The target is a polymerase beta nucleotidyltransferase domain-containing protein from a marine sediment metagenome.

Target sequence: MNNKILKKISNFFTKQKDVVAVYLYGSRAKGEETDKSDLDLAILFKKPLTKYERILELRVEVQKVVGDVFFVDAREIYLSLSPVFLGEVISSGRIVFCRDEGKRIKFEVEAMRIIDDSEQIRRINLYYLKKSLKEGSYGRTKSSTKIT

Starting minibinder: PAELSRREAREVKRVARRMIRMIRSGASDEEFEALIAGTESERVKAMFRVIYKAYRSSGNRKPALRNLAWVLRLSP

Predicted starting complex, target first:
């Protein structure tokens, strides 16, 4: 990724007072991109958006900044999104712009808690699925332990 | 923000496809304004005002078509 383009994007966001932070995520953040790969941005706002046109406005303006080089995809990030998506942005992504590090870190800490909780649930479910398949007793553990 | 309703998602697709055709055919400003004015959902109308304003100010087809391609990705 061209650092000159990322700096232009960051400079654009300095003027967007409702934006706390912007992440680059996806293939370009992981170094897995092709020339045709999207420029994927996740945008953390001070307050969750109520109107779709705001994210579209930002996408339109960033697309102007990058010209024809990339197709820009811009998404709002907030805590009720899928844990997989949250992890892709905050764990594998890169910070392009940050206005308020305190708010960004607070968001990331809460998101990591959500991610960890979801992984723990998946691990527990996988354990019981494996146990059920091995013993041929799908669901038995839940019912037998509570009755006895 | 609240997700687009199924009706709004269908309207986004319909209006986006018409606007693409209108850009390619060289439609007039009056035709674009009529398309937006005839859009039922206020949220959908607001989205297409953003796209049309950007297109009108630059006159460039390629950026406008990219904005419309992005909008089509918002709905299944």
């Amino acid at each position: 990724m061209n650092n000159k383009i990322l700096k232009k994007i960051s400079n654009f966001f300095t003027k967007q007072k409702d934006v706390v932070a912007v992440y680059l995520y996806g293939s370009r953040a992981k170094g897995e991109e092709t020339d045709k790969s999207d420029l994927d941005l996740a945008i953390l706002f001070k307050k969750p958006l109520t109107k779709y046109e705001r994210i579209l406005e930002l996408r339109v303006e960033v697309q102007k900044v990058v010209g024809d080089v990339f197709f820009v995809d811009a998404r709002e990030i907030y805590l009720s999104l899928s844990p997989v998506f949250l992890g892709e942005v905050i764990s594998s992504g890169r910070i392009v712009f940050c206005r308020d590090e305190g708010k960004r870190i607070k968001f990331e800490v809460e998101a990591m808690r959500i991610i960890d909780d979801s992984e723990q649930i998946r691990r527990i479910n996988l354990y019981y699925l494996k146990k059920s398949l091995k013993e041929g007793s799908y669901g038995r553990t839940k019912s037998s332990t509570k009755i006895t | 923000p609240a997700e687009l309703s199924r009706r709004e998602a269908r309207e986004v697709k319909r209006v986006a496809r018409r606007m693409i055709r209108m850009i390619r055919s060289g439609a007039s400003d009056e035709e674009f304004e009529a398309l937006i004015a005839g859009t039922e959902s206020e949220r959908v109308k607001a989205m297409f005002r953003v796209i049309y304003k950007a297109y009108r100010s630059s006159g460039n087809r390629k950026p406008a078509l990219r904005n419309l391609a992005w909008v089509l990705r918002l709905s299944p």

All structures and effects described here are model predictions, untested by experiment.

## Candidate 1: L4F

L4F, in the binder's N-terminal loop, is strongly disfavored by the calculation. L4 lies against target Y52 and hydrogen-bonds to it through the backbone, whereas the mutant has no reliable binding mode. The ring may be too bulky here.

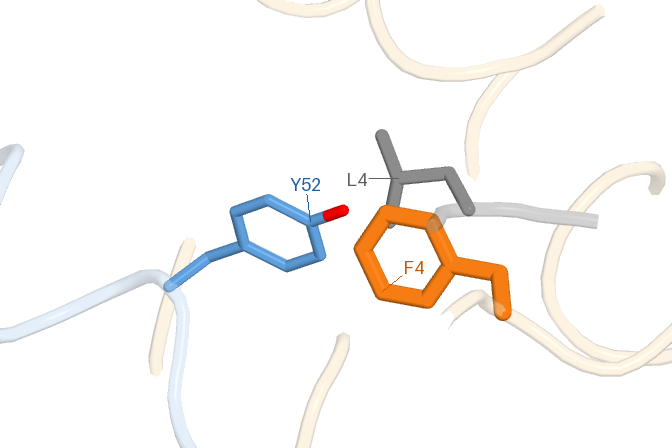
L4F beside target Y52, with the old side chain gray, the new one orange and the target blue. In every panel, a dashed line is a polar contact in that particular model; only those that persist from model to model count as bonds in the text.

## Candidate 2: E3S, M47L, W70Y

With E3S, M47L and W70Y together, predicted binding is much weaker. In the template (the best design so far), E3 grazes target Y52 and M47 rests on it, while W70 covers target L56, R59 and F71 and hydrogen-bonds to D73. The mutant cannot be placed confidently, and no single mutation can be blamed.

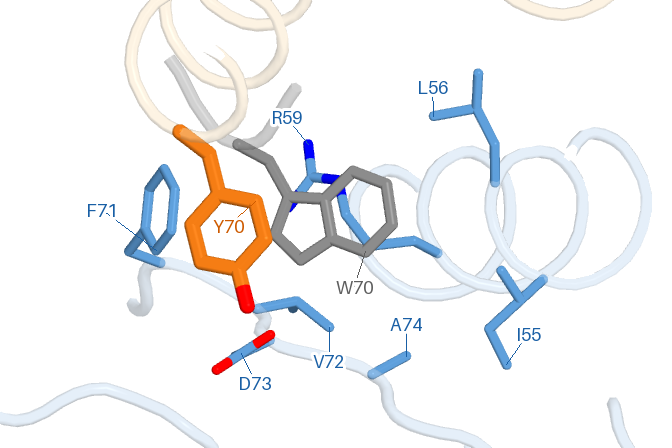
W70Y overlaid on the template's pose, near target L56, R59, F71 and D73.

## Candidate 3: P1Q

The modelled interface deteriorates with P1Q. Proline sits against target residues L49 through Y52, but glutamine only brushes P48 and L49. Binder L4 also loses its hydrogen bond to target Y52, suggesting that proline helps seat the loop.

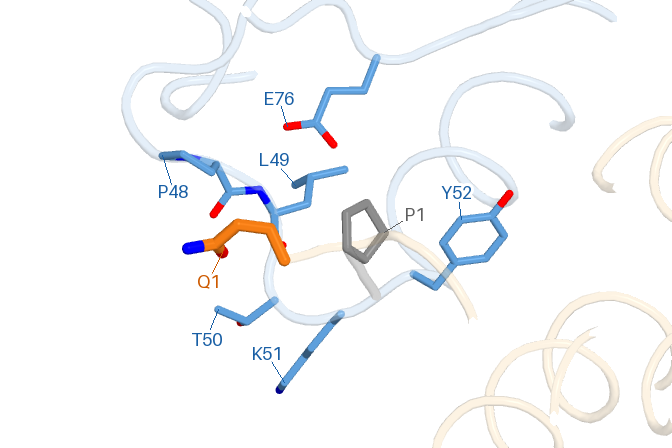
P1Q beside target residues P48 through Y52.

## Candidate 4: A2L, E3Y, V71E

Combining A2L, E3Y and V71E is predicted to be very harmful. In the template, the A2 backbone hydrogen-bonds to target Y52, and V71 in helix 4 touches target L56. No dependable complex emerges for the mutant. A charge against leucine could be costly, but the loop mutations may also contribute.

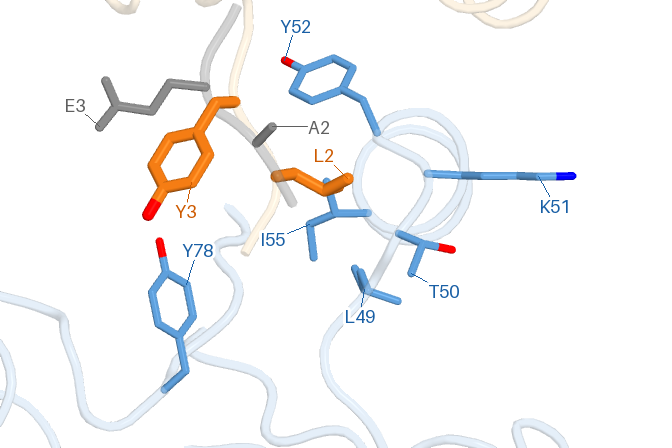
A2L and E3Y near target L49, Y52 and Y78.

## Candidate 5: S57E

S57E, in helix 3, leaves predicted binding essentially unchanged. Serine has no consistent partner, and glutamate only just reaches target K64, probably too loosely for the opposite charges to matter. The template keeps serine.

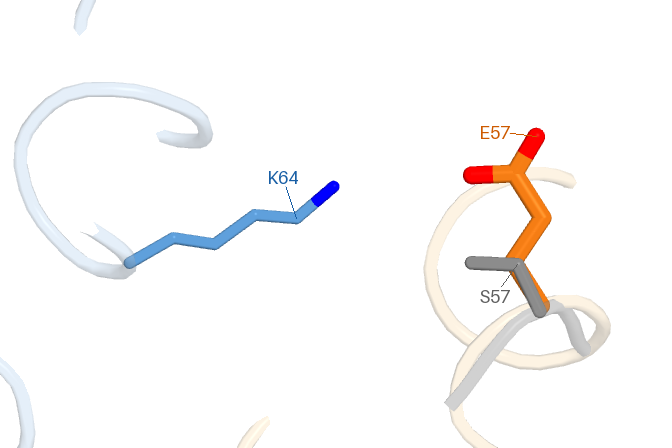
S57E beside target K64.

## Candidate 6: N67Q

Predicted binding is far weaker with N67Q. This helix 4 asparagine hydrogen-bonds to target R59, and the mutant finds no convincing placement. Since the amide is retained, the extra methylene is the likely problem.

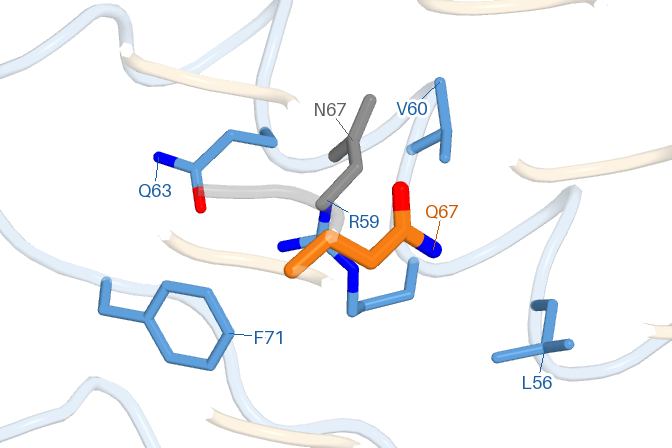
N67Q among target L56, R59, V60 and Q63.

## Candidate 7: R73I

The calculation heavily disfavors R73I. From helix 4, R73 forms salt bridges with target D38 and D73 and leans on F71. Isoleucine cannot pair with those carboxylates, which plausibly explains why the binder's position becomes uncertain.

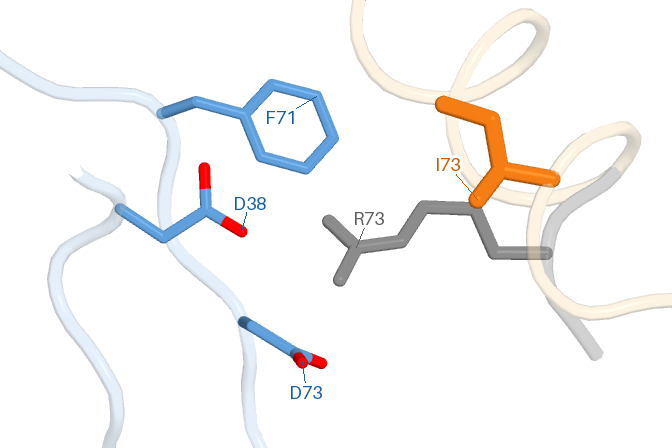
R73I overlaid on the template's pose, with target D38, F71 and D73.

## Candidate 8: E3L

E3L is predicted to be harmless, but no gain. The side chain trades a glancing contact with target Y52 for one with Y78. Binder P1 also moves toward Y78, while A2 gains a backbone hydrogen bond with target L49. Gains and losses apparently balance, and the starting design remains the template.

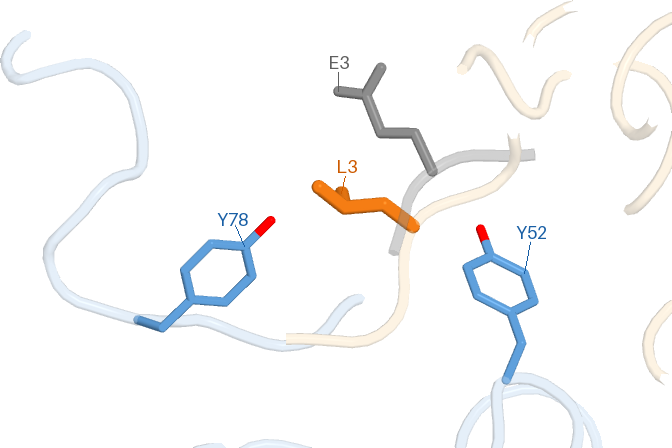
E3L with target Y52 and Y78.

## Candidate 9: W70F

The modelled interface improves with W70F. Phenylalanine keeps the contacts with target L56, R59 and D73, exchanges F71 for A74, and gives up the hydrogen bond to D73. The smaller ring seems to fit well enough to outweigh that loss. This candidate becomes the template.

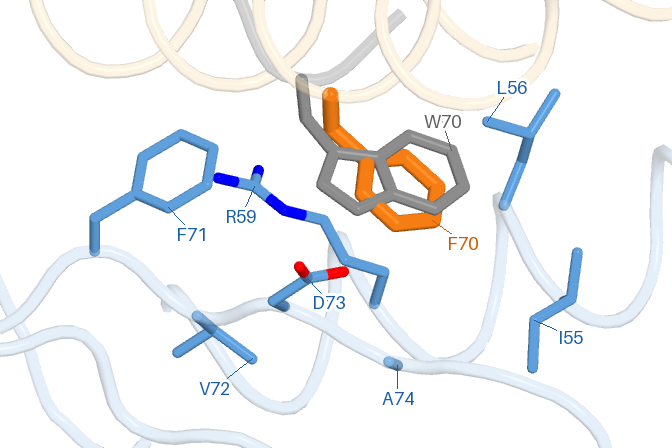
W70F among target L56, R59, F71, D73 and A74.

## Candidate 10: M47L

On its own, M47L makes predicted binding much weaker. Methionine reaches from helix 3 to target Y52, and branched leucine, which yields no trustworthy complex, may be unable to follow its path. This mutation could also account for candidate 2, so the effect of W70Y remains unknown.

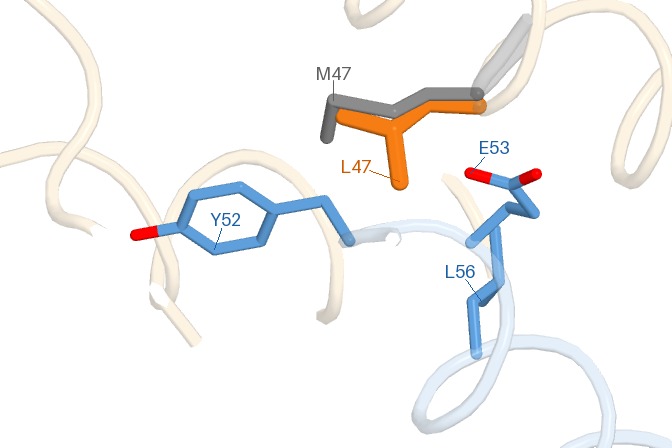
M47L near target Y52, E53 and L56.

## Candidate 11: L4K, R43L, V50L

The modelled interface deteriorates sharply under L4K, R43L and V50L. In the template, L4 rests on target Y52, R43 skims it, and V50 nestles among target E53, L56 and E57. The mutant has no well-defined placement. A charge at binder position 4 or crowding at 50 could be responsible, but the effects cannot be separated.

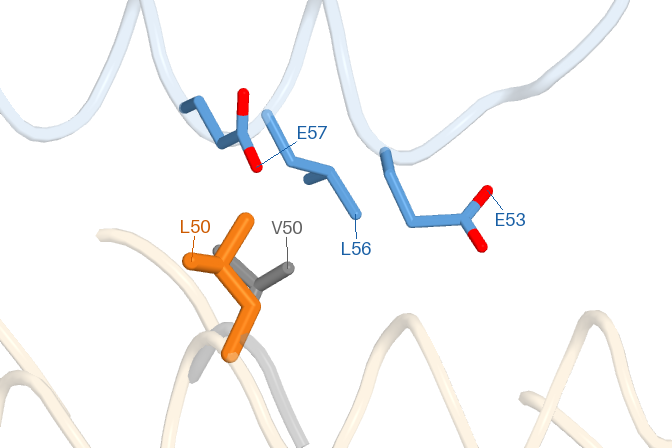
V50L overlaid on the template's pose, with target E53, L56 and E57.

## Candidate 12: A54L

A54L is predicted to be very harmful. This helix 3 alanine lightly touches target V60, and with leucine the binder no longer docks reliably. A light contact need not mean there is room to spare.

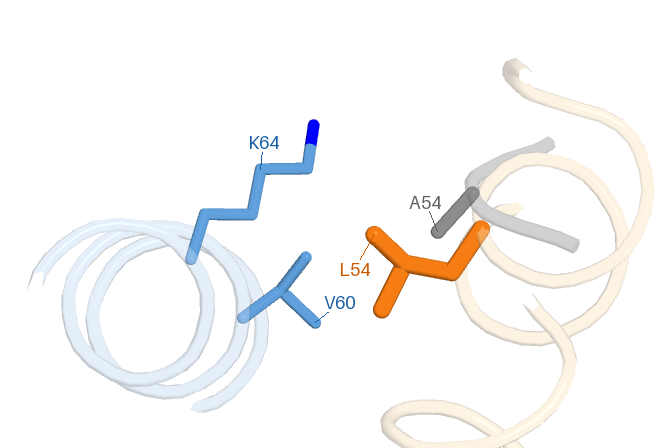
A54L overlaid on the template's pose, near target V60 and K64.

## Candidate 13: F70M

F70M is strongly disfavored by the calculation. F70 lies across target L56, R59, D73 and A74, while methionine gives no credible complex. Hydrophobicity alone appears insufficient, and the site probably needs a flat, rigid ring.

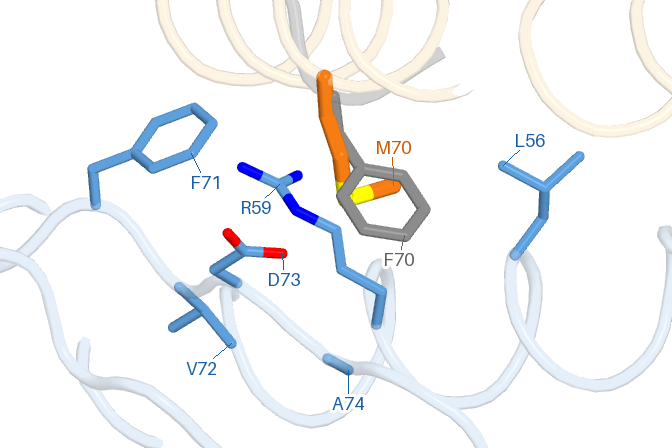
F70M overlaid on the template's pose, among target L56, R59, D73 and A74.

## Candidate 14: A54R

With A54R, predicted binding is far weaker. Arginine replaces the methyl group beside target V60, and the binding mode is again unresolved. That leucine and arginine fare alike points to size as the difficulty.

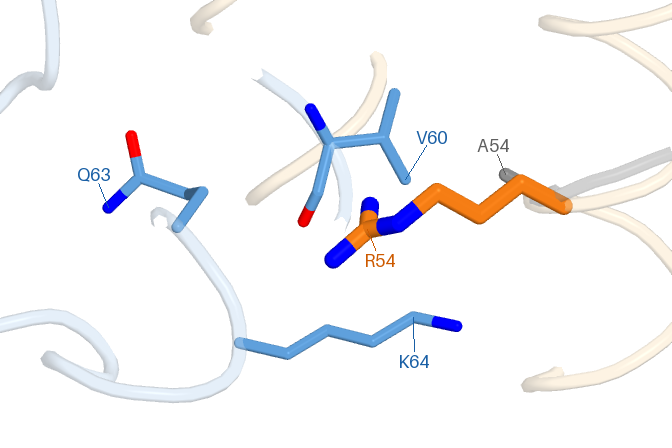
A54R overlaid on the template's pose, near target V60, Q63 and K64.

## Candidate 15: E3D

The calculation disfavors E3D. Both acidic side chains merely graze target Y52 from the N-terminal loop, so the contacts do not explain the difference.

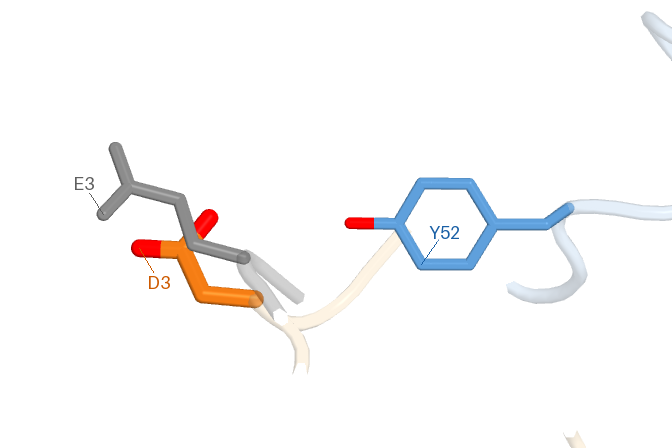
E3D beside target Y52.

## Candidate 16: R43Q

Predicted binding is much stronger with R43Q, in helix 3. Where arginine hardly reaches target Y52, glutamine hydrogen-bonds to its backbone and lies against target K51. A neutral amide probably suits this spot better than a positive charge beside lysine. The binder also shifts: P1 moves to target Y78, and A2 forms a backbone hydrogen bond with target L49. R43Q joins W70F in the template.

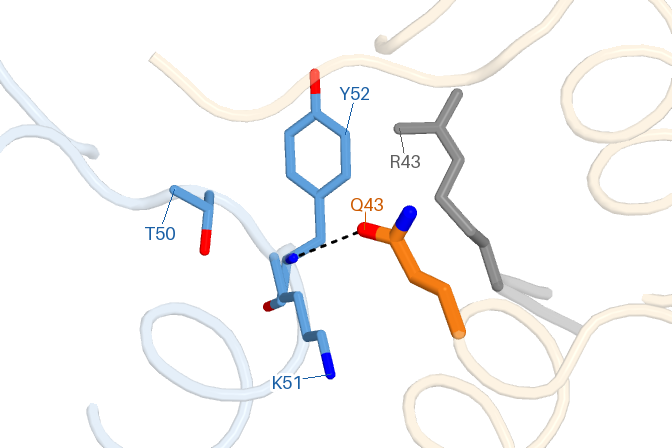
R43Q with target T50, K51 and Y52.

## Candidate 17: I51V, S57E, R66S

Together, I51V, S57E and R66S are predicted to be helpful. V51 preserves the contact with target L56, and E57 brushes target K64. In the current template, R66 on helix 4 pairs with target D38 and touches F71; serine instead hydrogen-bonds to target R59 through both side chain and backbone. Nearby, binder K62 settles against target D68, and binder A69 against target F71.

The new hydrogen bonds are an attractive explanation, but only S57E has been tried alone, without effect on an earlier template. Credit belongs to the set, and all three are carried forward.

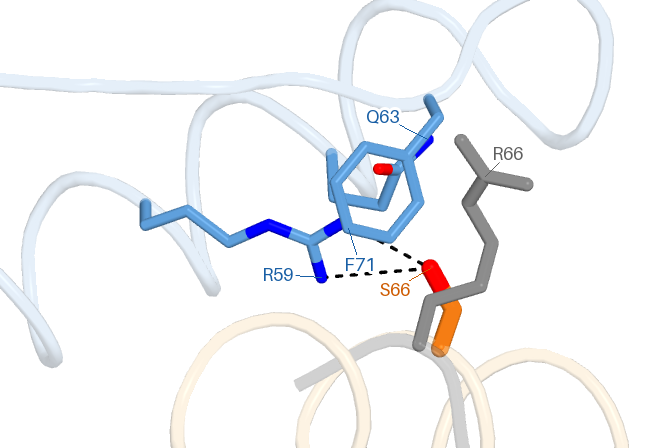
R66S with the old binder overlaid on the new pose, near target R59, Q63 and F71.

## Candidate 18: A54T

A54T weakens predicted binding. Threonine makes fuller contact with target V60, and binder N67 gains a hydrogen bond to the backbone of target L56. However, binder A2 loses its hydrogen bond with target L49 and its packing against K51 and Y52. Even modest bulk here may unseat the distant loop, and the template keeps alanine.

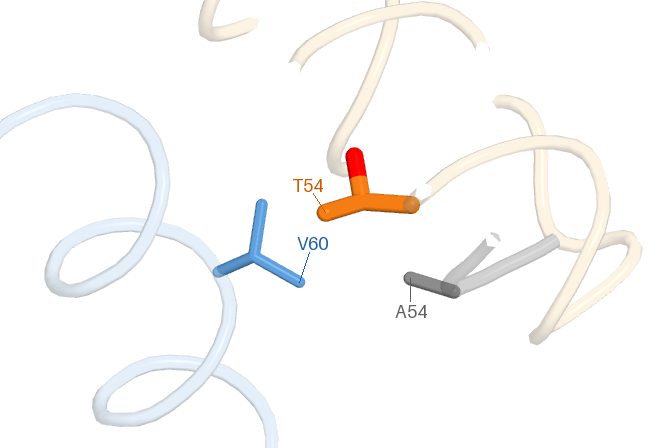
A54T beside target V60.

## The final design

Candidate 17 is the best overall. It carries R43Q, I51V, S57E, R66S and W70F, and its predicted binding is much stronger than the starting design's.

Final sequence: PAELSRREAREVKRVARRMIRMIRSGASDEEFEALIAGTESEQVKAMFRVVYKAYRESGNRKPALSNLAFVLRLSP

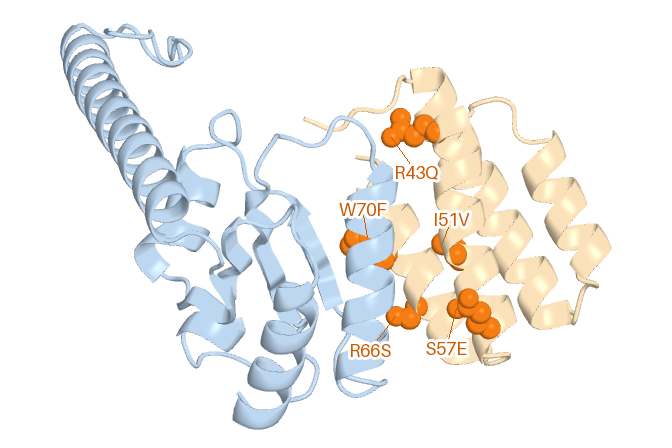
The final complex, with the target pale blue, the binder pale orange and the mutated side chains as orange spheres.

## What the target wants

The predictions favor a binder that covers target Y52 and L56 with closely fitted nonpolar side chains: leucine at 4, methionine at 47, valines at 50, 51 and 71, and phenylalanine at 70. Around these they favor specific polar partners: Q43 for the backbone of target Y52, N67 for target R59, and R73 for target D38 and D73. Binder S66 also engages R59, though its own contribution is unresolved. At the binder's N-terminus, proline is preferred to glutamine, and the A2 backbone bonds to target L49 and Y52.

The calculations argue against enlarging binder A54, removing the ring at 70 or replacing R73 with a nonpolar residue. They also advise caution with conservative swaps, since L4F, M47L and N67Q each keep the general chemistry yet greatly weaken predicted binding.